# Reshaping a minibinder for a phosphonate transporter

The target is a Pseudomonadota protein annotated as a phosphonate transporter, possibly a single domain of it.

Target sequence: MDVLSTDSLPRFTDADLLDRLLTLPPEARDALDFGVIGFDRSTHVVQYNAYESRAARLDPTRVLGQHVFIEVAPCMNNYLVAQRFETAGLEGRPLDETVPYVLTFRMRPTPVQLRLLARPGAAVSYVLVQRPQDAA

Starting binder, 86 residues: GKEKLKKIFKIIIKILKELIDFAEKKIKESKDESEKKKKQKLSALNQMREALDFLEENPDKLSIKDLEELLEAIVAMFIELIVKNQ

Computed backbone of the complex, before any changes:
Amino acid sequence: MDVLSTDSLPRFTDADLLDRLLTLPPEARDALDFGVIGFDRSTHVVQYNAYESRAARLDPTRVLGQHVFIEVAPCMNNYLVAQRFETAGLEGRPLDETVPYVLTFRMRPTPVQLRLLARPGAAVSYVLVQRPQDAA
Amino acid sequence: GKEKLKKIFKIIIKILKELIDFAEKKIKESKDESEKKKKQKLSALNQMREALDFLEENPDKLSIKDLEELLEAIVAMFIELIVKNQ
Repeated sequence: MDVLSTDSLPRFTDADLLDRLLTLPPEARDALDFGVIGFDRSTHVVQYNAYESRAARLDPTRVLGQHVFIEVAPCMNNYLVAQRFETAGLEGRPLDETVPYVLTFRMRPTPVQLRLLARPGAAVSYVLVQRPQDAA
Repeated sequence: GKEKLKKIFKIIIKILKELIDFAEKKIKESKDESEKKKKQKLSALNQMREALDFLEENPDKLSIKDLEELLEAIVAMFIELIVKNQ
């Protein structure tokens, strides 16, 4: 029973973030202060948290089961994001890379940090989206 | 001040577009990369161009700070694509 635990929610920069995300319940995933897009081995979305749903203005019911890089985030279907997952998978190696990025699909250009997480044998791979906190 | 900064940003946008055009040309002329890899690199450059087009077409839609942050992100993307992945 972890309901009474004082454990904090995962942070975008946690070193063990993939392991934590793989076991995080949906309610805790929805409480994170960064976007979570989790996709399965066929590259279809299986997790889409509340933060990302609000920020991207996409209802999870329209996102779940869709292809992450063709239907949900086509602005990431390129050498900087989608190709990194493909290359890591072909080479049988884990992926944990944070890249500066600009989101353009369905919204005005928005600077973000993307954290790309994958590991051989894991059922879910992740694109995590950290948006600027400062509204200036 | 604010008008001077906007002129500087307009120059930066033009320079970045020229750098993107040059990188695009070099990728298209490359004989060392597969057509799939070229297409994916060109797609990333086009996304950077789309962001720059937005800034050029909407000069008053963003604060100076937001404009700076967006331009810094575009430069970082360019470096990641062209410099780090040579």

The binder rests on the target through its second and third helices. Helix 2 runs past the target's N78–L80 loop toward R108 and P109, while helix 3 covers the strand from V99 to V102 and reaches R84 and P111. Every structure and binding effect here is computed by a predictive model, not measured.

## 1. Q40P/I74A

Binder Q40 lies against target N78, Y79 and Q83, with a backbone hydrogen bond to Y79, while I74 grazes target V102. What do proline and alanine do here?

Result: Computed binding drops sharply. P40 keeps the backbone bond but loses target Q83, and binder K36 and Q47 lose polar links. Proline may distort helix 2, though its effect is not isolated.

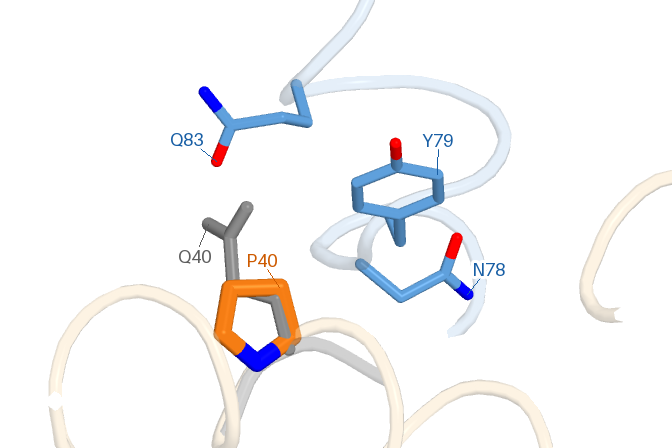
Q40P beside target N78, Y79 and Q83, with the old side chain gray, the new one orange and target residues blue. Each close-up shows one of several predicted models, with close polar atoms joined by dashes; the discussion ignores those that don't recur across predictions.

## 2. Q40E/K41Y/Q47D/A76Q

Binder Q40 and K41 both contact target Y79, Q47 hydrogen-bonds to target Y101 and the V102 backbone, and A76 meets target P100. How does replacing all four fare?

Result: Computed binding goes far down, and the mutant cannot be placed reliably. Aspartate may be too short for Q47's bonds, but no contacts are available to check this.

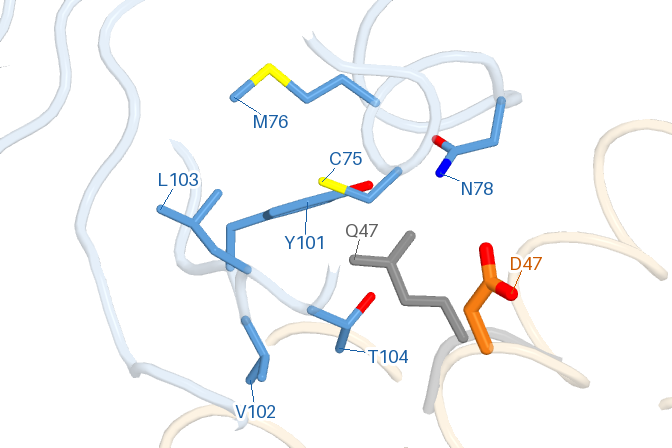
Q47D, overlaid on the earlier design's pose, near target C75, Y101 and V102.

## 3. K36H/Q40M

Binder K36 forms a salt bridge with target E86, and Q40 sits on the loop around target Y79. What follows from histidine and methionine?

Result: Computed binding goes up, making this the best design so far. H36 hydrogen-bonds to target Q83, while M40 keeps the backbone bond and also reaches target N77. Flexible methionine may cover the loop more fully, though either mutation could be responsible.

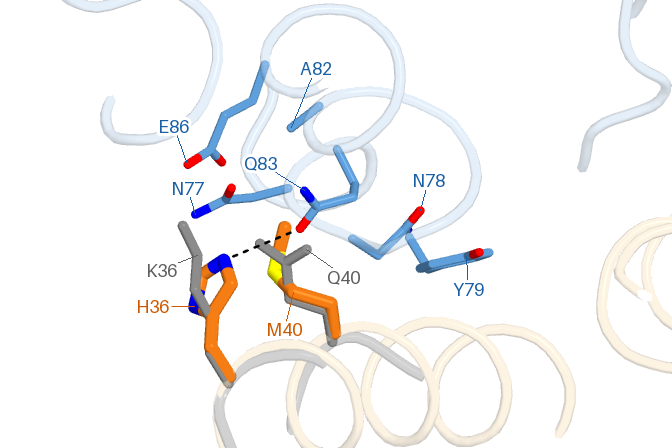
Q40M and K36H with target N77, Y79, Q83 and E86.

## 4. E69A/L70E/E80N/L81M

Binder E69 skims target P111, and L70 contacts target V102, P109 and P111. E80 is salt-bridged to target R84, and L81 lies on target Y79 and L80. How does helix 3 take these changes?

Result: There is a large fall in computed binding. E70 loses target V102, and neutral N80 gives up the salt bridge, while M81 keeps leucine's partners. The lost charge pair is one plausible cause.

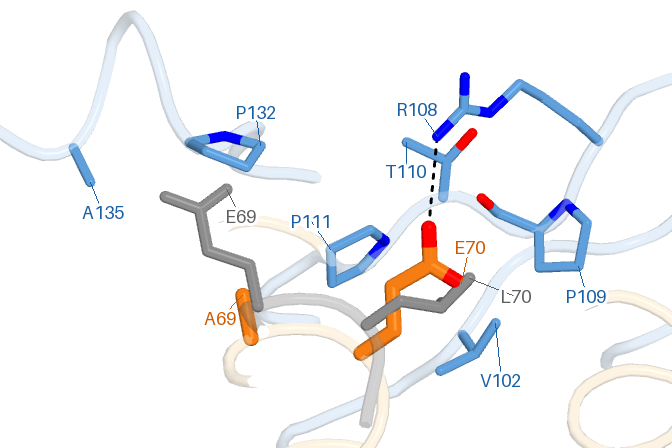
L70E and E69A near target V102, P109 and P111.

## 5. H36A/F54D

Binder H36 hydrogen-bonds to target Q83, and F54 rests against target R108 and P109. What happens with smaller side chains?

Result: Computed binding goes down. A36 has no lasting contact, while D54 forms a salt bridge with target R108. An exposed charge pair may not repay the loss of an aromatic ring and histidine's bond.

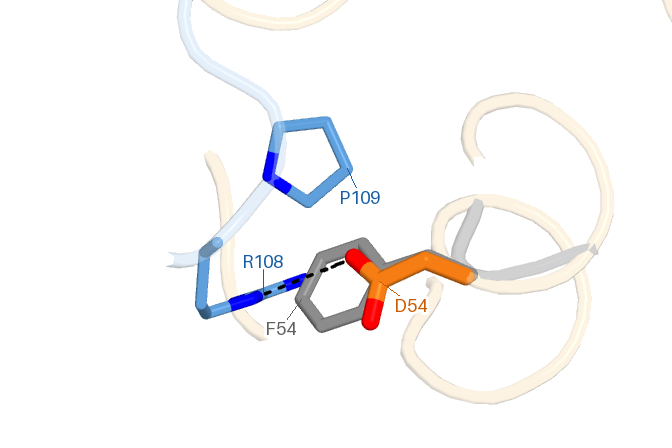
F54D beside target R108 and P109.

## 6. A44Y/L62I/L70S/M77Y

Binder A44 sits against target N78 and L80, and L62 against target R108. L70 and M77 share target V102, with M77 also meeting L80 and Y101. How does this redistribution of bulk fare?

Result: Computed binding falls steeply. Y77 bonds to the target's Y101 backbone but leaves V102, I62 and S70 make only faint contact, and binder Q47 loses its backbone partner. The tyrosines may crowd the interface.

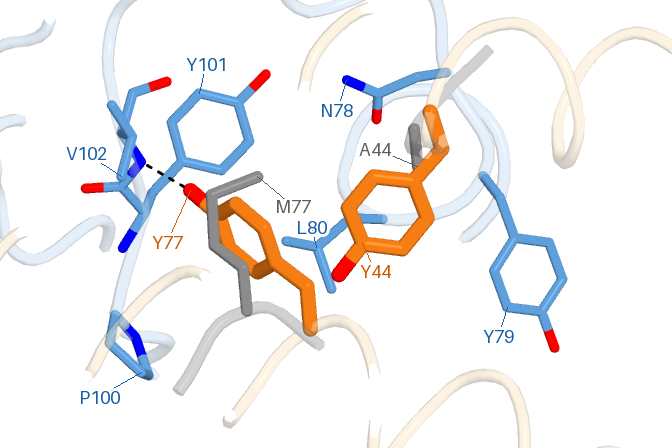
M77Y and A44Y among target N78, L80, Y101 and V102.

## 7. M40N/K61M

Binder M40 spans target N77–Y79 and Q83, and K61 hydrogen-bonds through its backbone to target R108. What do asparagine and methionine change?

Result: Computed binding stays about level, so the mutant is not kept. N40 loses target N77 but retains the backbone bond and hydrogen-bonds to Q83 in place of binder H36. M61 only brushes target R108. Position 40 apparently accepts a polar side chain too.

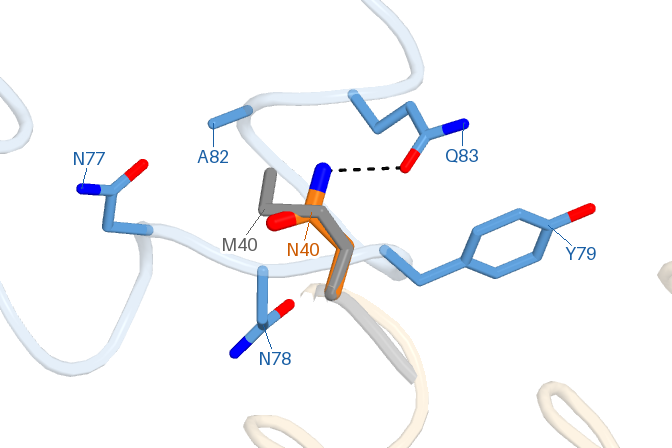
M40N beside target N77, N78, Y79 and Q83.

## 8. A44S/E50S/L62D/E80R

Binder A44 contacts target N78 and L80, E50 grazes target T104, L62 lies on target R108, and E80 pairs with target R84. What comes of rearranging these charges and adding serines?

Result: Down goes computed binding, despite new hydrogen bonds from S44 and a salt bridge from D62 to target R108. R80 puts a positive charge beside target R84, and that repulsion probably offsets the gains.

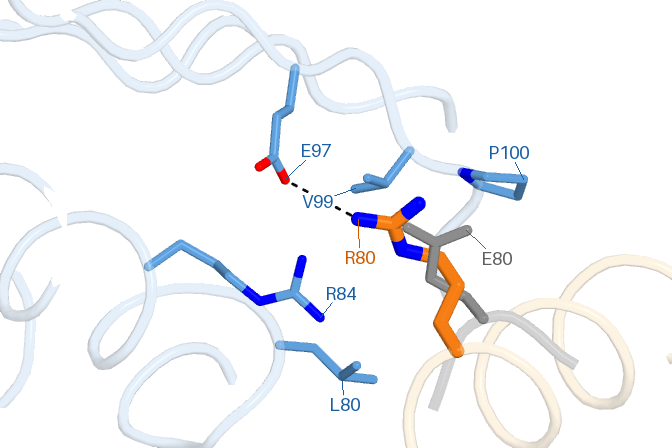
E80R near target L80, R84 and V99.

## 9. M40I/L70E/M77K/E80Y

Binder M40 covers the target's Y79 loop, L70 and M77 flank target V102, and E80 bridges to target R84. What is the effect of replacing them together?

Result: Computed binding plunges, and no dependable pose emerges. Lysine on the hydrophobic surface under position 77 may be costly, as may removing the acid at 80, but neither is tested alone.

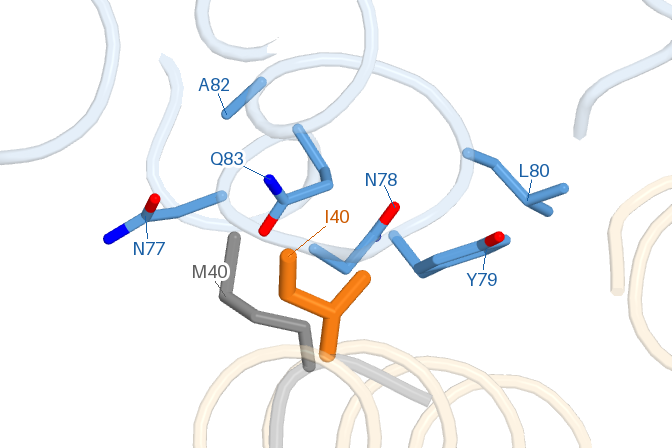
M40I, overlaid on the earlier design's pose, near target N78, Y79 and Q83.

## 10. Q47H/D66Y

Binder Q47 contacts target C75, Y101 and T104, hydrogen-bonding to Y101 and the V102 backbone. D66 has no regular partner. What do two aromatic rings do?

Result: Computed binding rises, and this becomes the best design so far. H47 keeps the bond to the target's V102 backbone, though not that to Y101. Y66 lies against target R108 and bonds to the P109 backbone. This added contact is a likely contributor, although H47 may share the credit.

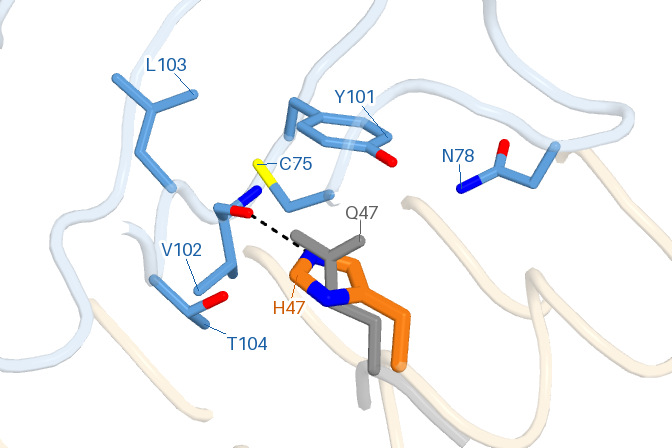
Q47H among target C75, Y101, V102 and T104.

## 11. H36F/E69M

Binder H36 now hydrogen-bonds to target Q83 and E86, while E69 lightly touches target P111. How do nonpolar replacements fare?

Result: Computed binding hardly moves, and neither mutation is kept. F36 cannot make histidine's bonds, while M69 settles against target P111 and P132. Loss and gain may cancel, or both may be minor.

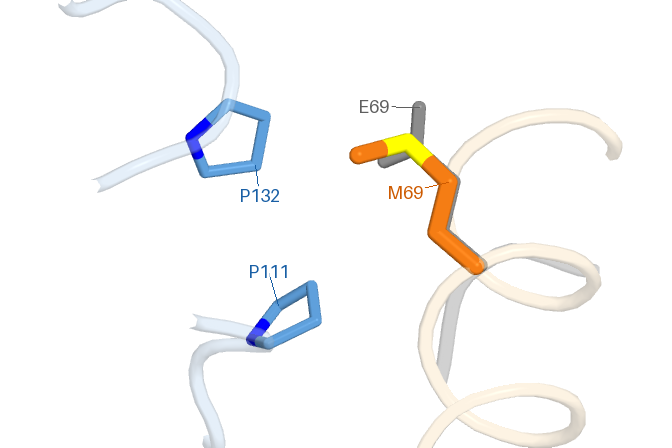
E69M beside target P111 and P132.

## 12. K41F/L62W/L70K/E80S

Binder K41 contacts target Y79, L62 skims target R108, L70 covers target V102, P109 and P111, and E80 pairs with target R84. Where does this combination lead?

Result: Computed binding is much lower. F41 stays on target Y79, W62 finds no partner, K70 loses target V102, and binder Y66 leaves target R108. S80 offers target R84 only a hydrogen bond, again suggesting that the negative charge matters.

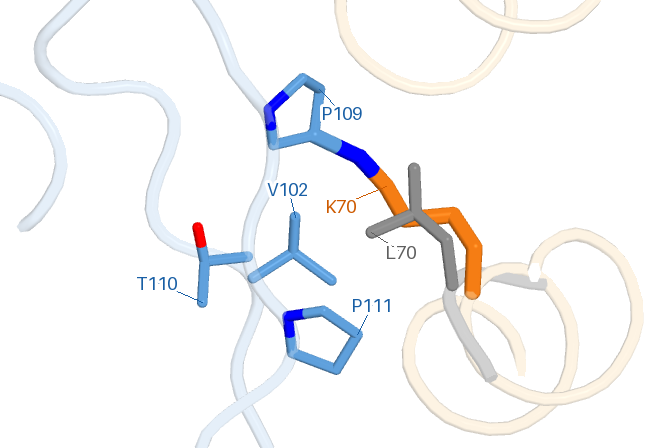
L70K near target V102, P109 and P111.

## 13. K4E/S43N/K84L/N85S

Binder K4 and K84 have no consistent target contact. S43 hydrogen-bonds to the target's N77 backbone, and N85 rests on target Y79. What do these four mutations do?

Result: Computed binding climbs, giving a new best design so far. N43 keeps the backbone bond and adds target N78, while L84 nestles against target Y79, L80 and R84. E4 stays clear of the interface, and S85 only grazes target Y79. Leucine plausibly extends the hydrophobic contact, though the mutations are not separated.

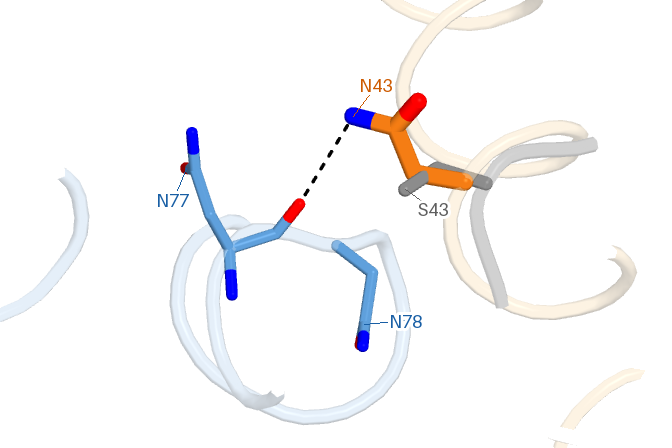
S43N beside target N77 and N78.

## 14. A73S/A76L

Binder A73 lightly touches target Y101, V102 and P111, and A76 meets target P100. What happens when both grow?

Result: Computed binding is essentially unchanged, so the alanines stay. Both new residues keep the same partners, suggesting spare room with little to gain.

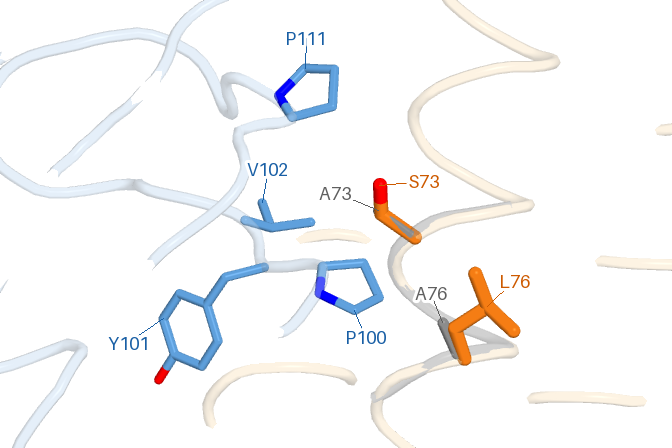
A73S and A76L near target P100, Y101, V102 and P111.

## 15. K41R/L70F

Binder K41 lies along target Y79, and L70 sits among target V102, P109 and P111. How do larger relatives of each fare?

Result: Computed binding declines. R41 adds a hydrogen bond to target Y79, but F70 loses target P111 and binder L84 loses target R84. The rigid ring may shift helix 3, although arginine cannot be ruled out.

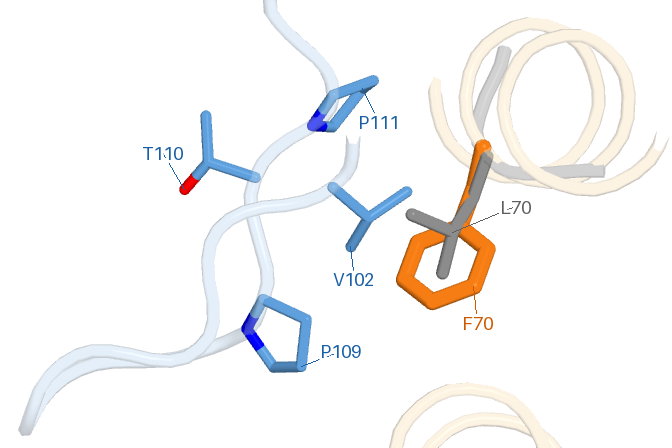
L70F near target V102, P109 and P111.

## 16. L62F/A76K

Binder L62 brushes target R108, and A76 contacts target P100. What do a ring and a positive charge bring?

Result: Computed binding holds steady, and the mutant is set aside. The contacts stay as they were, so both positions appear permissive.

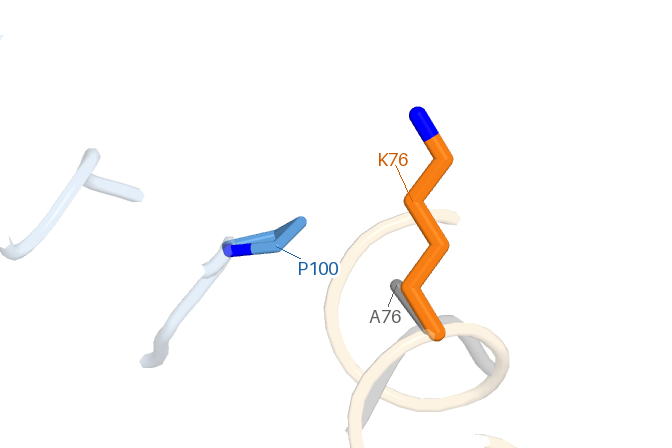
A76K beside target P100.

## 17. L70E/E80D

Binder L70 contacts target V102, P109 and P111, while E80 touches target L80 and pairs with R84. What follows from glutamate at 70 and a shorter acid at 80?

Result: Computed binding remains about the same, and the mutant is not adopted. D80 preserves the salt bridge, and E70 still contacts target V102 and P109. This suggests that L70E alone does not explain the drops in mutants 4 and 9, though the surrounding design has since changed.

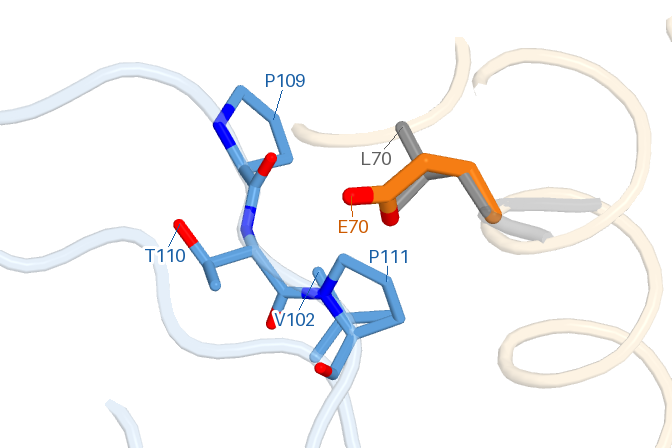
L70E near target V102, P109 and P111.

## What the target wants from a binder

The best design overall is mutant 13, carrying K4E/K36H/Q40M/S43N/Q47H/D66Y/K84L/N85S. Its computed binding is far above the start's, with a confidently predicted interface.

Final sequence: GKEELKKIFKIIIKILKELIDFAEKKIKESKDESEHKKKMKLNALNHMREALDFLEENPDKLSIKYLEELLEAIVAMFIELIVLSQ

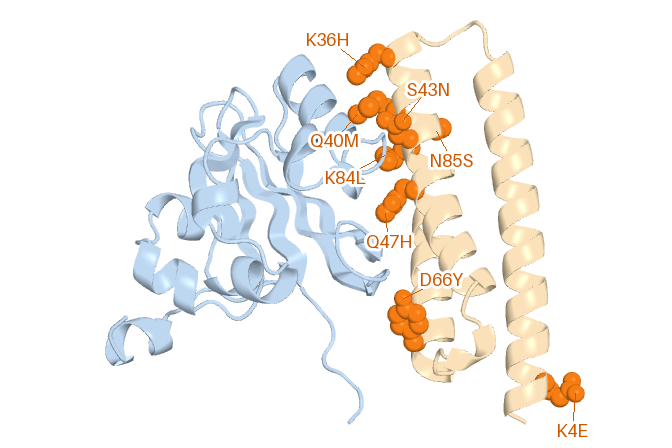
The final complex, with the target pale blue, the binder pale orange and side chains that differ from the start as orange spheres.

The predictions favor covering the target's N77–L80 loop with methionine or asparagine at binder position 40, asparagine at 43, a small residue at 44, and hydrophobic M77, L81 and L84. They favor histidine at binder position 47, bonded to the target's V102 backbone, and aromatic rings at 54 and 66 against target R108 and P109. Binder H36 adds polar links but appears replaceable.

An acid at binder position 80, facing target R84, is the most consistent preference: every mutant lacking it has lower computed binding, although each carries other mutations. Leucine suits binder position 70, with glutamate tolerated in one setting, while 62 and 76 are forgiving.

On the evidence of combined mutations, the predictions disfavor proline at binder position 40, tyrosines at 44 and 77, lysine at 77, phenylalanine at 70 and a positive charge facing target R84.